Biochemist: This site mixes aromatic side chains with charged groups and strand backbone, so a binder has to cover greasy surface without burying polar groups unpaired. The target is high molecular weight rubredoxin from the Terrabacteria group, possibly just one domain of it.

The target sequence: MDLEAKKKVLRSFTYGLYILTAQDGEEVAAGTVNWVTQASFQPPLIALGVKAESRLHALIERTGKLCLMTLAHDQKGIAQDFFKPTTREGDRLNGHPFAPSPTFGLPLLTELPYWLEAEVRHLYKGGDHSLVVAQVVEAGVRYEARPLVMWDTGWFYGG

The starting minibinder: NREKIESLINNGDDSGLLSFFLDEADDEDREMMVELVEKAETYMAKLIKKYGTKEALLDELIQ

Predicted complex (target, then binder):
Amino acid sequence: MDLEAKKKVLRSFTYGLYILTAQDGEEVAAGTVNWVTQASFQPPLIALGVKAESRLHALIERTGKLCLMTLAHDQKGIAQDFFKPTTREGDRLNGHPFAPSPTFGLPLLTELPYWLEAEVRHLYKGGDHSLVVAQVVEAGVRYEARPLVMWDTGWFYGG
Amino acid sequence: NREKIESLINNGDDSGLLSFFLDEADDEDREMMVELVEKAETYMAKLIKKYGTKEALLDELIQ
């Protein structure tokens, strides 16, 4: 296989940027992810890649629950703040305010425009990221915003 | 850019250091940053030393 072509093709995909959260008791994880897509209308499914060697992966696998939030176009700085390990101080994760999500009580960052809660239906462990298929069980719009797109950041993840 | 990078390191400004490394620095700046963070102890300084390039660092940081 031509490895340069493979890298170029996989980076040609249009990616959003999202914050993914999970929680089990006092264990909380939050991180920036981009391998996300809708996968079905009925039931409403999403599919996402989650790094297998991550706290997010461990908590999602253990609880079967996740919260996913869309970053707005002007929130590249929030994406960057979630490149760091998760630290919780009161009602803040990595310095950002959060509240419990309405269905599962997961960390919901209150600055982000779109959010959903989902329940895992399948987890495929075929590589360095697991493919998580999850059913959307709750969703909300805090405000309307143009989403952050990986292409516009100068960053990349894939290939 | 050396003075700016040294200021970010000396102030312990990890967010600024990361921002500069990812978004403002060219490859020559990034090579200089790897050398300048050699003894820095903050989380991002250690990762910049360890991963050294924009691609390798982003591969570590996104999940």

Structural biologist: Every structure and binding effect here is predicted by computer, not measured. Swaps are always in the binder, and the partners they touch belong to the target. Each trial is compared with the parent sequence, the best design so far.

Biochemist: The first trial puts lysine in place of Gly12, a loop residue with no steady target contact, and glutamate in place of Tyr43, which rests on the target's Pro85. Is predicted binding more or less avid?

Structural biologist: About equally avid, so neither swap is kept. Neither new residue holds a steady contact, which suggests the proline contact is dispensable in this setting.

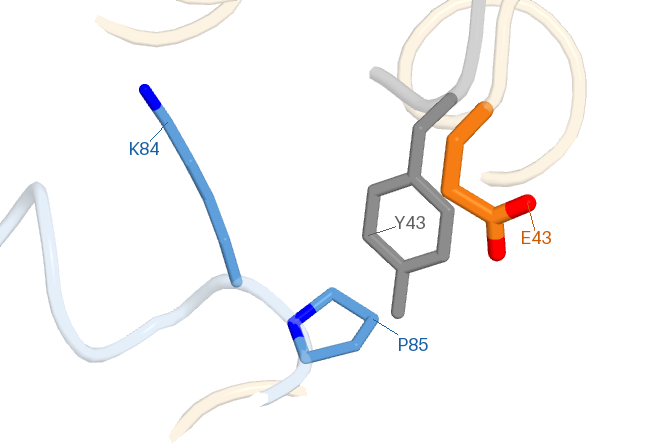
Glutamate in place of Tyr43 near the target's Lys84 and Pro85, with the old side chain gray, the new one orange and target residues blue. Throughout, dashed lines are the polar contacts of just the one model drawn; some don't hold up in repeat predictions, and the text doesn't count them.

Biochemist: Take lysine in place of Gly12 again, with phenylalanine in place of Met44, which lies against the target's Phe83 from helix 4. Does this variant hold on more tightly?

Structural biologist: The prediction says yes, and both swaps enter the parent sequence. Phe44 meets Phe83 and Lys84, although the binder's Leu18 loses Phe83. Lys12 still has no partner, so the likelier contributor is the new ring, covering an aromatic neighbour and a lysine's hydrocarbon stem.

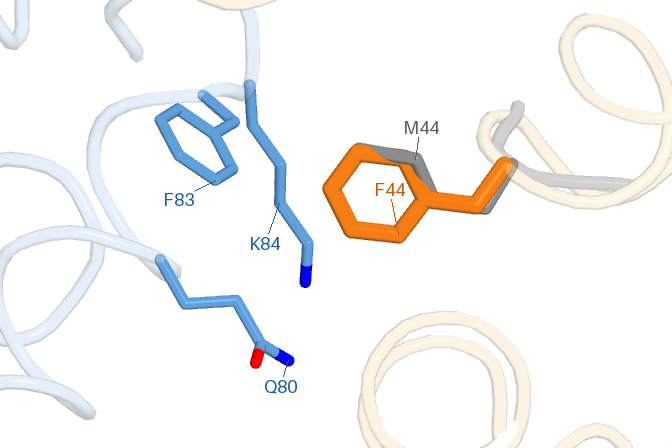
Phenylalanine in place of Met44, with the target's Gln80, Phe83 and Lys84.

Biochemist: Asp23, in helix 2, forms a salt bridge with the target's Lys76 and a hydrogen bond to Trp155. Asp59, in helix 5, bonds through backbone to Lys51. What do glutamate in place of Asp23 and glutamine in place of Asp59 do to affinity?

Structural biologist: They lower predicted affinity sharply, leaving no reliable pose. Glutamate keeps the charge but may overreach its partners; the loss of charge at 59 could also be responsible.

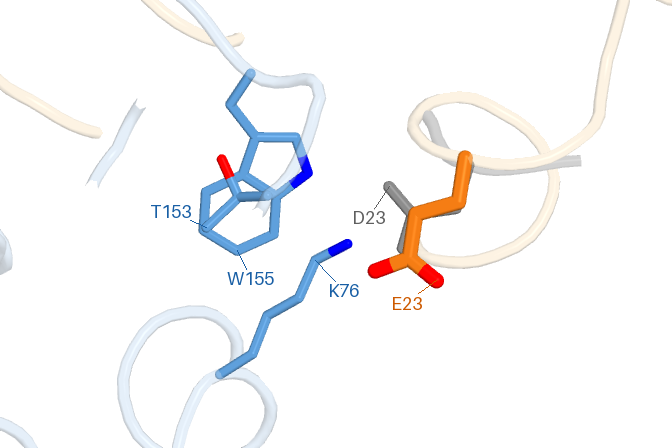
Glutamate in place of Asp23, overlaid on the parent's pose, with the target's Lys76, Thr153 and Trp155.

Biochemist: Leu61 ends helix 5 against the target's Phe83. Ile62, in the tail, touches Phe83 and Tyr157 and makes backbone hydrogen bonds to Lys51 and Tyr157. Which way does binding move with lysine in place of Leu61 and glutamate in place of Ile62?

Structural biologist: Far downward in the model, with no trustworthy placement. Pressing charges against aromatic surface probably costs too much lost hydration.

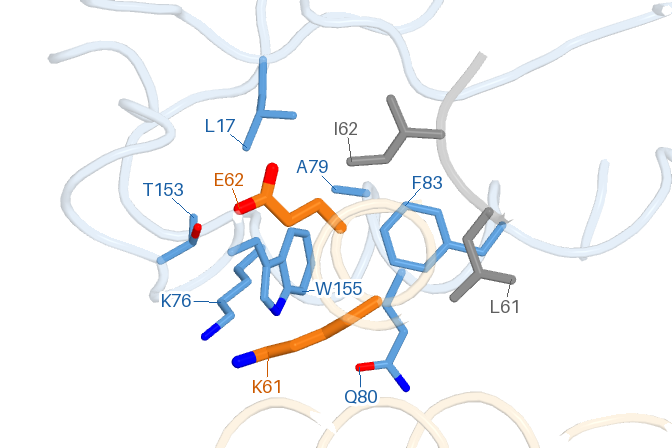
Lysine in place of Leu61 and glutamate in place of Ile62, overlaid on the parent's pose, with target residues including Leu17, Phe83 and Trp155.

Biochemist: At those same Lys51 and aromatic contacts, is binding more or less avid with tryptophan in place of Asp59 and glutamine in place of Ile62?

Structural biologist: Much less avid, by prediction, and the pose is uncertain. Even an uncharged amide may be too polar at 62, though the bulky tryptophan could also interfere.

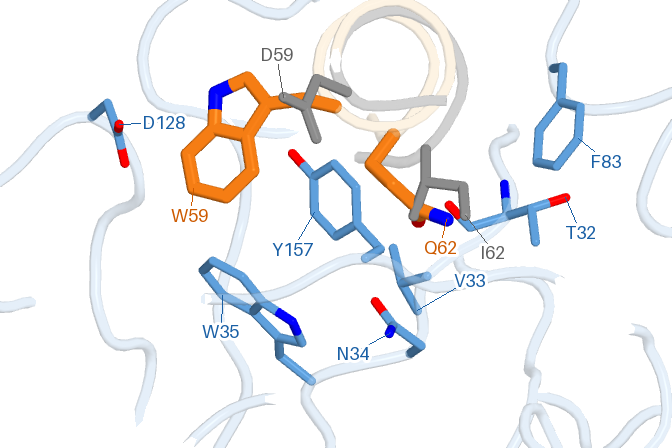
Tryptophan in place of Asp59 and glutamine in place of Ile62, with target residues including Asn34, Phe83 and Tyr157.

Biochemist: Now aspartate in place of Lys12, which has no steady partner, and glutamate in place of Tyr43, which currently touches the target's Lys84 and Pro85. Is the grip tighter?

Structural biologist: No, the modelled grip loosens greatly. Glu43 retains only Pro85, and Asp12 has no steady contact. Since Glu43 was tolerated earlier, either the tyrosine matters more beside Phe44 or the added negative charge is unfavorable.

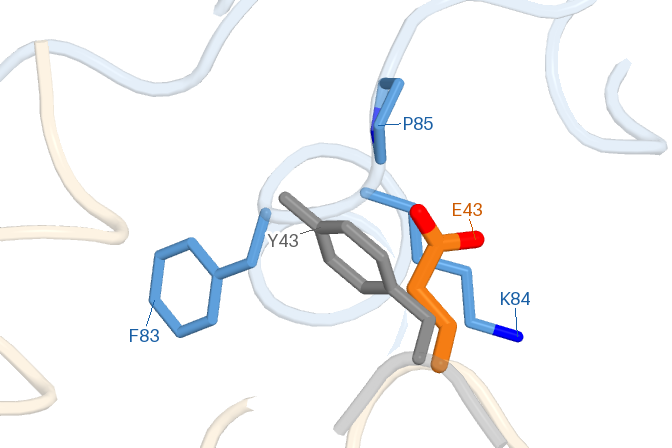
Glutamate in place of Tyr43, with the target's Phe83, Lys84 and Pro85.

Biochemist: The terminal Gln63 pairs backbone to backbone with the target's Thr32 and Lys51 and touches Leu56. What happens to affinity with asparagine in place of Gln63 and phenylalanine in place of Ile62, beside Phe83 and Tyr157?

Structural biologist: Predicted affinity falls steeply, and no dependable pose emerges. Either swap might upset the tail's fit against the target's strands; this trial cannot separate them.

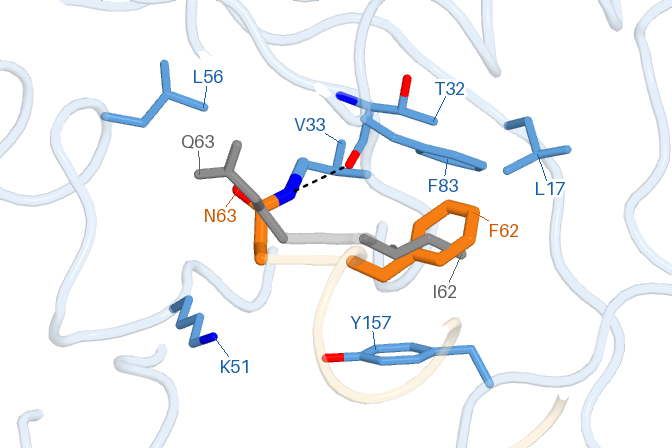
Phenylalanine in place of Ile62 and asparagine in place of Gln63, with target residues including Thr32, Lys51, Leu56 and Phe83.

Biochemist: Leu18, in helix 2, leans on the target's Gln80. Glu55, in helix 5, forms salt bridges with Lys7 and Arg11 and touches Phe156. Where does binding go with tyrosine in place of Leu18 and leucine in place of Glu55?

Structural biologist: Steeply downward in the prediction, without a credible pose. Leucine cannot make those salt bridges, and tyrosine may crowd its site.

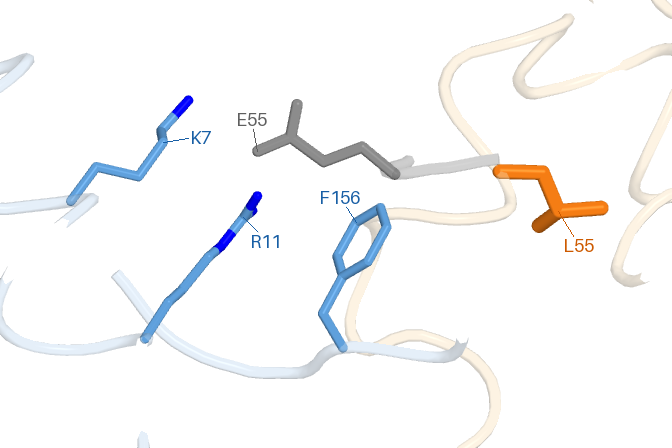
Leucine in place of Glu55, overlaid on the parent's pose, with the target's Lys7, Arg11 and Phe156.

Biochemist: Consider glutamate in place of Asp29, in helix 3 without a steady partner, and phenylalanine in place of Ile62, at Phe83 and Tyr157. More or less avid?

Structural biologist: More avid, as computed, and both are carried forward. Phe62 keeps those aromatic neighbours and the backbone bond to Lys51, loses the bond to Tyr157, and reaches Leu17, Thr32, Asn34, Met150 and Trp155. The binder's Gln63 also gains Gly31. Glu29 finds no partner, so the ring probably helps by filling a largely hydrophobic pocket. That casts suspicion on Asn63 in the earlier pairing.

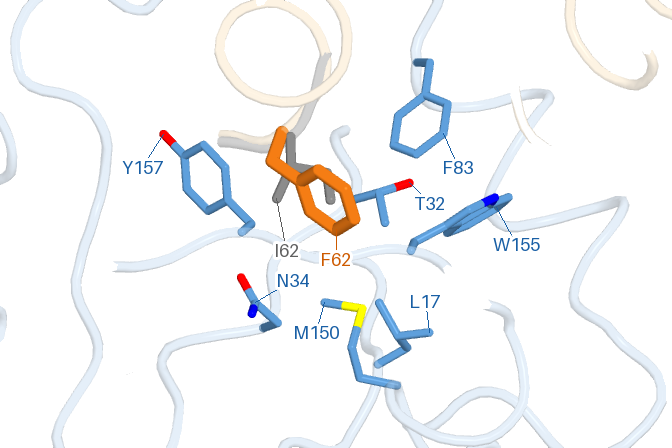
Phenylalanine in place of Ile62, with the target's Leu17, Thr32, Asn34, Phe83, Met150, Trp155 and Tyr157.

Biochemist: Does it hold more tightly with glutamine in place of Leu18, at the target's Gln80, and serine in place of Glu55, the partner of Lys7 and Arg11?

Structural biologist: No, the predicted hold is far looser. Ser55 keeps Phe156 but loses the salt bridges, a plausible cause, while Gln18 only grazes Gln80 and Phe83. In the binder's helix 2, Asp23 gains a hydrogen bond to Gln80, Ser15 loses its own, and Leu22 leaves Trp155.

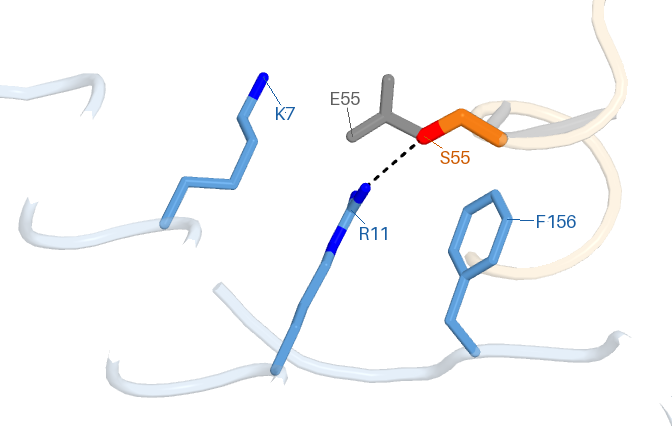
Serine in place of Glu55, with the target's Lys7, Arg11 and Phe156.

Biochemist: Leu22, in helix 2, rests on the target's Trp155, and Glu60, in helix 5, bonds through backbone to Lys51. What do valine in place of Leu22 and methionine in place of Glu60 do to affinity?

Structural biologist: They cut predicted affinity heavily, and the placement becomes unreliable. Valine may fall short of the tryptophan, while methionine removes a negative charge near a lysine.

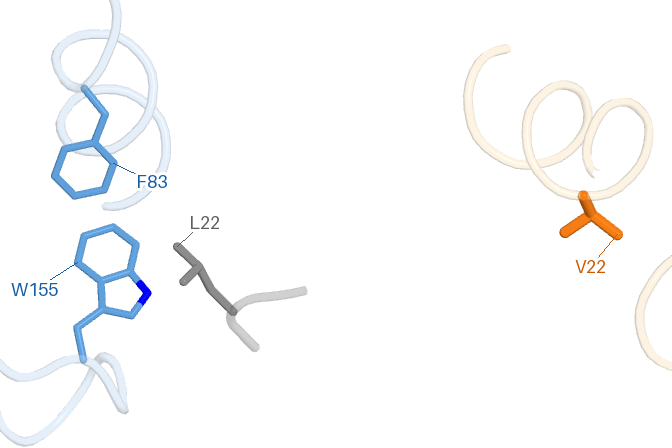
Valine in place of Leu22, overlaid on the parent's pose, with the target's Phe83 and Trp155.

Biochemist: Lys54, in helix 5, hydrogen bonds to the backbone of the target's Gly154 and lies on Phe156. Which way does binding move with arginine in place of Lys54 and phenylalanine in place of Leu18, beside Gln80?

Structural biologist: A long way down in the model. Arg54 keeps Gly154 but loses Phe156, and the binder's Asp59 loses its bond to Lys51. Phe18 touches both Gln80 and Phe83, so its bulk may shift the binder at the expense of helix 5.

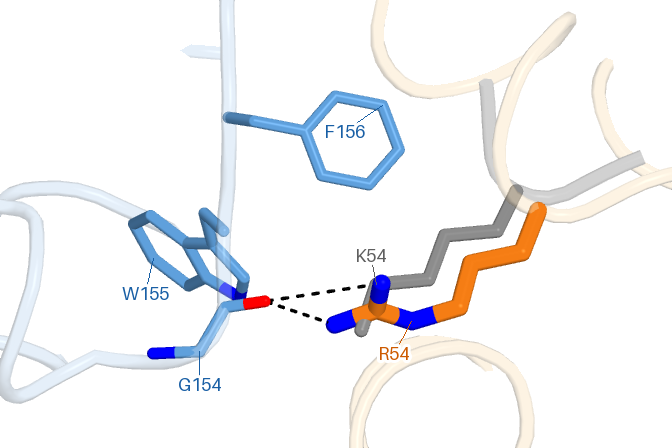
Arginine in place of Lys54, with the target's Gly154, Trp155 and Phe156.

Biochemist: How about valine in place of Leu18, again at Gln80, and aspartate in place of Glu41, a loop residue with no steady contact? More or less avid?

Structural biologist: More avid in the prediction, and both join the parent sequence. Val18 still touches Gln80, and Asp41 has no partner. A compact side chain may seat helix 2 better, but the contacts don't explain the gain.

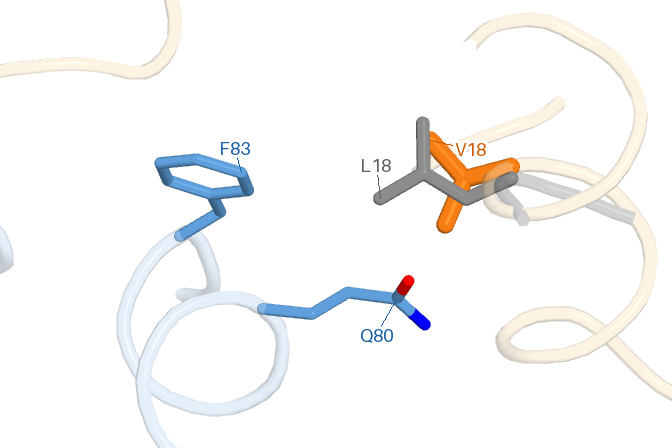
Valine in place of Leu18, with the target's Gln80 and Phe83.

Biochemist: Take phenylalanine in place of Leu61, on the target's Phe83, and lysine in place of Phe62, in its pocket. Is the grip tighter?

Structural biologist: No, it is predicted to slacken drastically, with no convincing pose. Lysine presumably suits that greasy pocket poorly, and any separate effect of Phe61 is hidden.

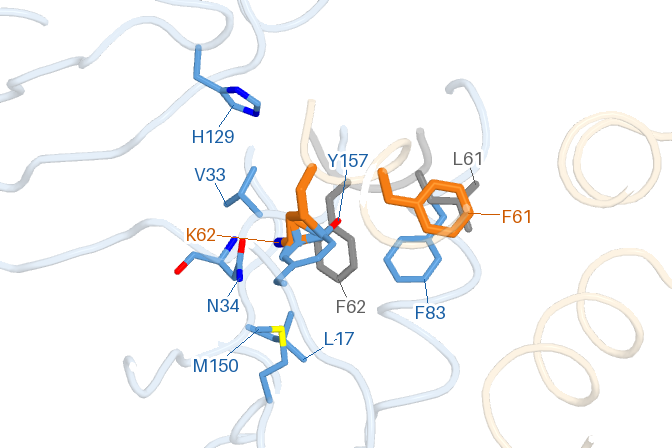
Phenylalanine in place of Leu61 and lysine in place of Phe62, with target residues including Leu17, Phe83, Met150 and Tyr157.

Biochemist: What happens to affinity with valine in place of Lys54, at the target's Gly154 and Phe156, and leucine in place of Asp59, at Lys51?

Structural biologist: Predicted affinity drops. Val54 keeps Phe156 but cannot donate the side-chain hydrogen bond to Gly154. Leu59 keeps its backbone bond and adds Tyr157, which apparently does not make up for the lost polar groups.

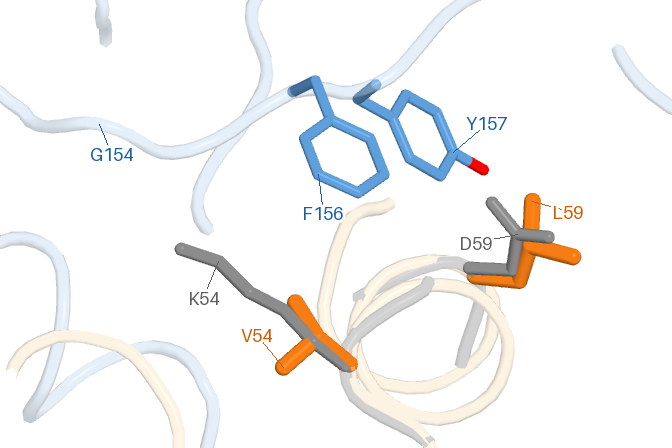
Valine in place of Lys54 and leucine in place of Asp59, with the target's Gly154, Phe156 and Tyr157.

Biochemist: Where does binding go with glutamate in place of Leu61, on the target's Phe83, and asparagine in place of Gln63, which now touches Gly31 as well as Leu56?

Structural biologist: Sharply downward, as modelled. Asn63 keeps the backbone pairing and Leu56 but loses Gly31, and the binder's Asp59 releases Lys51. Glu61 still lies on Phe83, probably a poor setting for a carboxylate. Both swaps are suspect.

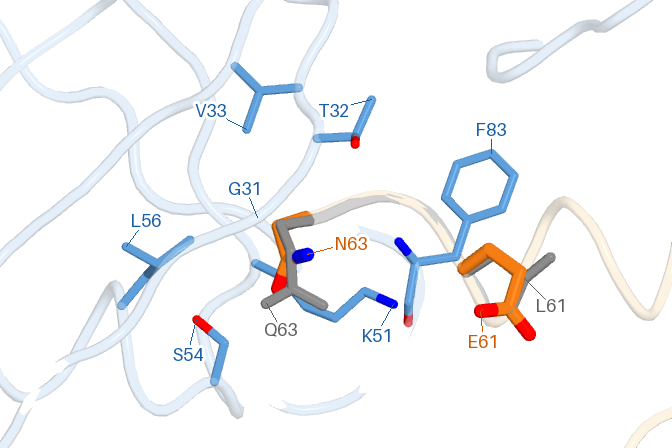
Glutamate in place of Leu61 and asparagine in place of Gln63, with target residues including Gly31, Thr32, Lys51, Leu56 and Phe83.

Biochemist: Ser19, in helix 2, now only brushes the target's Gln80, while Tyr43 covers Lys84 and Pro85. Are tyrosine in place of Ser19 and valine in place of Tyr43 more or less avid?

Structural biologist: Far less avid, by prediction. Tyr19 hardly reaches Gln80 either, Val43 keeps only Pro85, and the binder's Ser15 loses its hydrogen bond to Lys84. As with glutamate at 43, uncovering Lys84 may be costly once Phe44 is present.

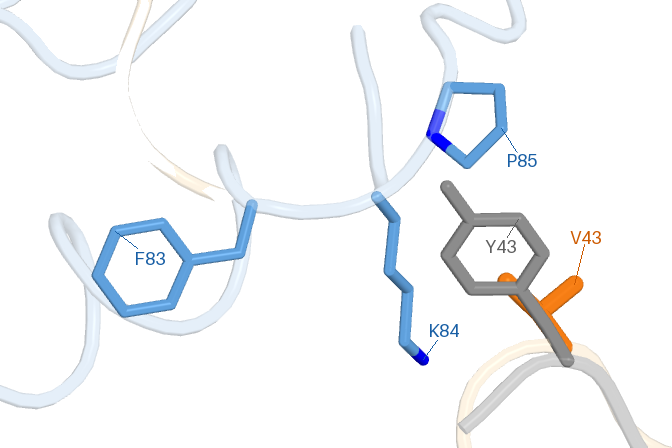
Valine in place of Tyr43, with the target's Phe83, Lys84 and Pro85.

Biochemist: Which design comes out best overall?

Structural biologist: The one carrying Lys12, Val18, Glu29, Asp41, Phe44 and Phe62. It has a confidently modelled interface and is predicted to bind far better than the start.

Its sequence: NREKIESLINNKDDSGLVSFFLDEADDEEREMMVELVEKADTYFAKLIKKYGTKEALLDELFQ

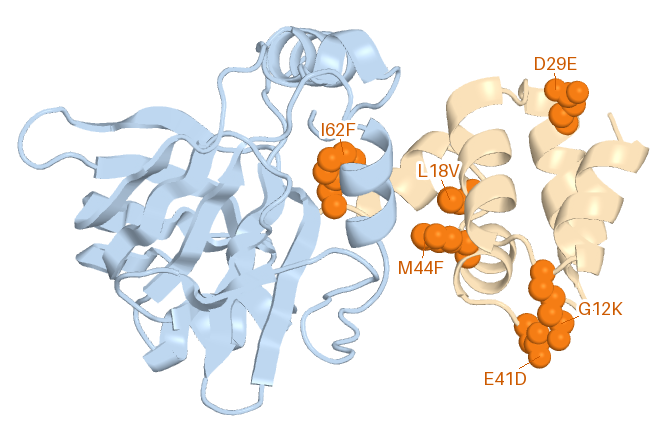
The whole final complex, with the target pale blue, the binder pale orange and side chains that differ from the start as orange spheres.

Biochemist: What does this target want from a binder?

Structural biologist: Swaps came in pairs, so individual preferences are inferences. The predictions favor hydrophobic cover around the target's Phe83 and Trp155: phenylalanine at binder positions 44 and 62, and leucine at 22, 58 and 61. They favor compact valine at 18 against Gln80, and tyrosine at 43 over Lys84 and Pro85.

Around that core they favor keeping the binder's polar anchors: Asp23 for Lys76 and Trp155, Glu55 for Lys7 and Arg11, Lys54 for the Gly154 backbone, and Gln63 pairing with Thr32 and Lys51. They argue against charged or polar side chains at 61 and 62, large rings at 18, a shorter side chain at 63, and giving up the charge at 55.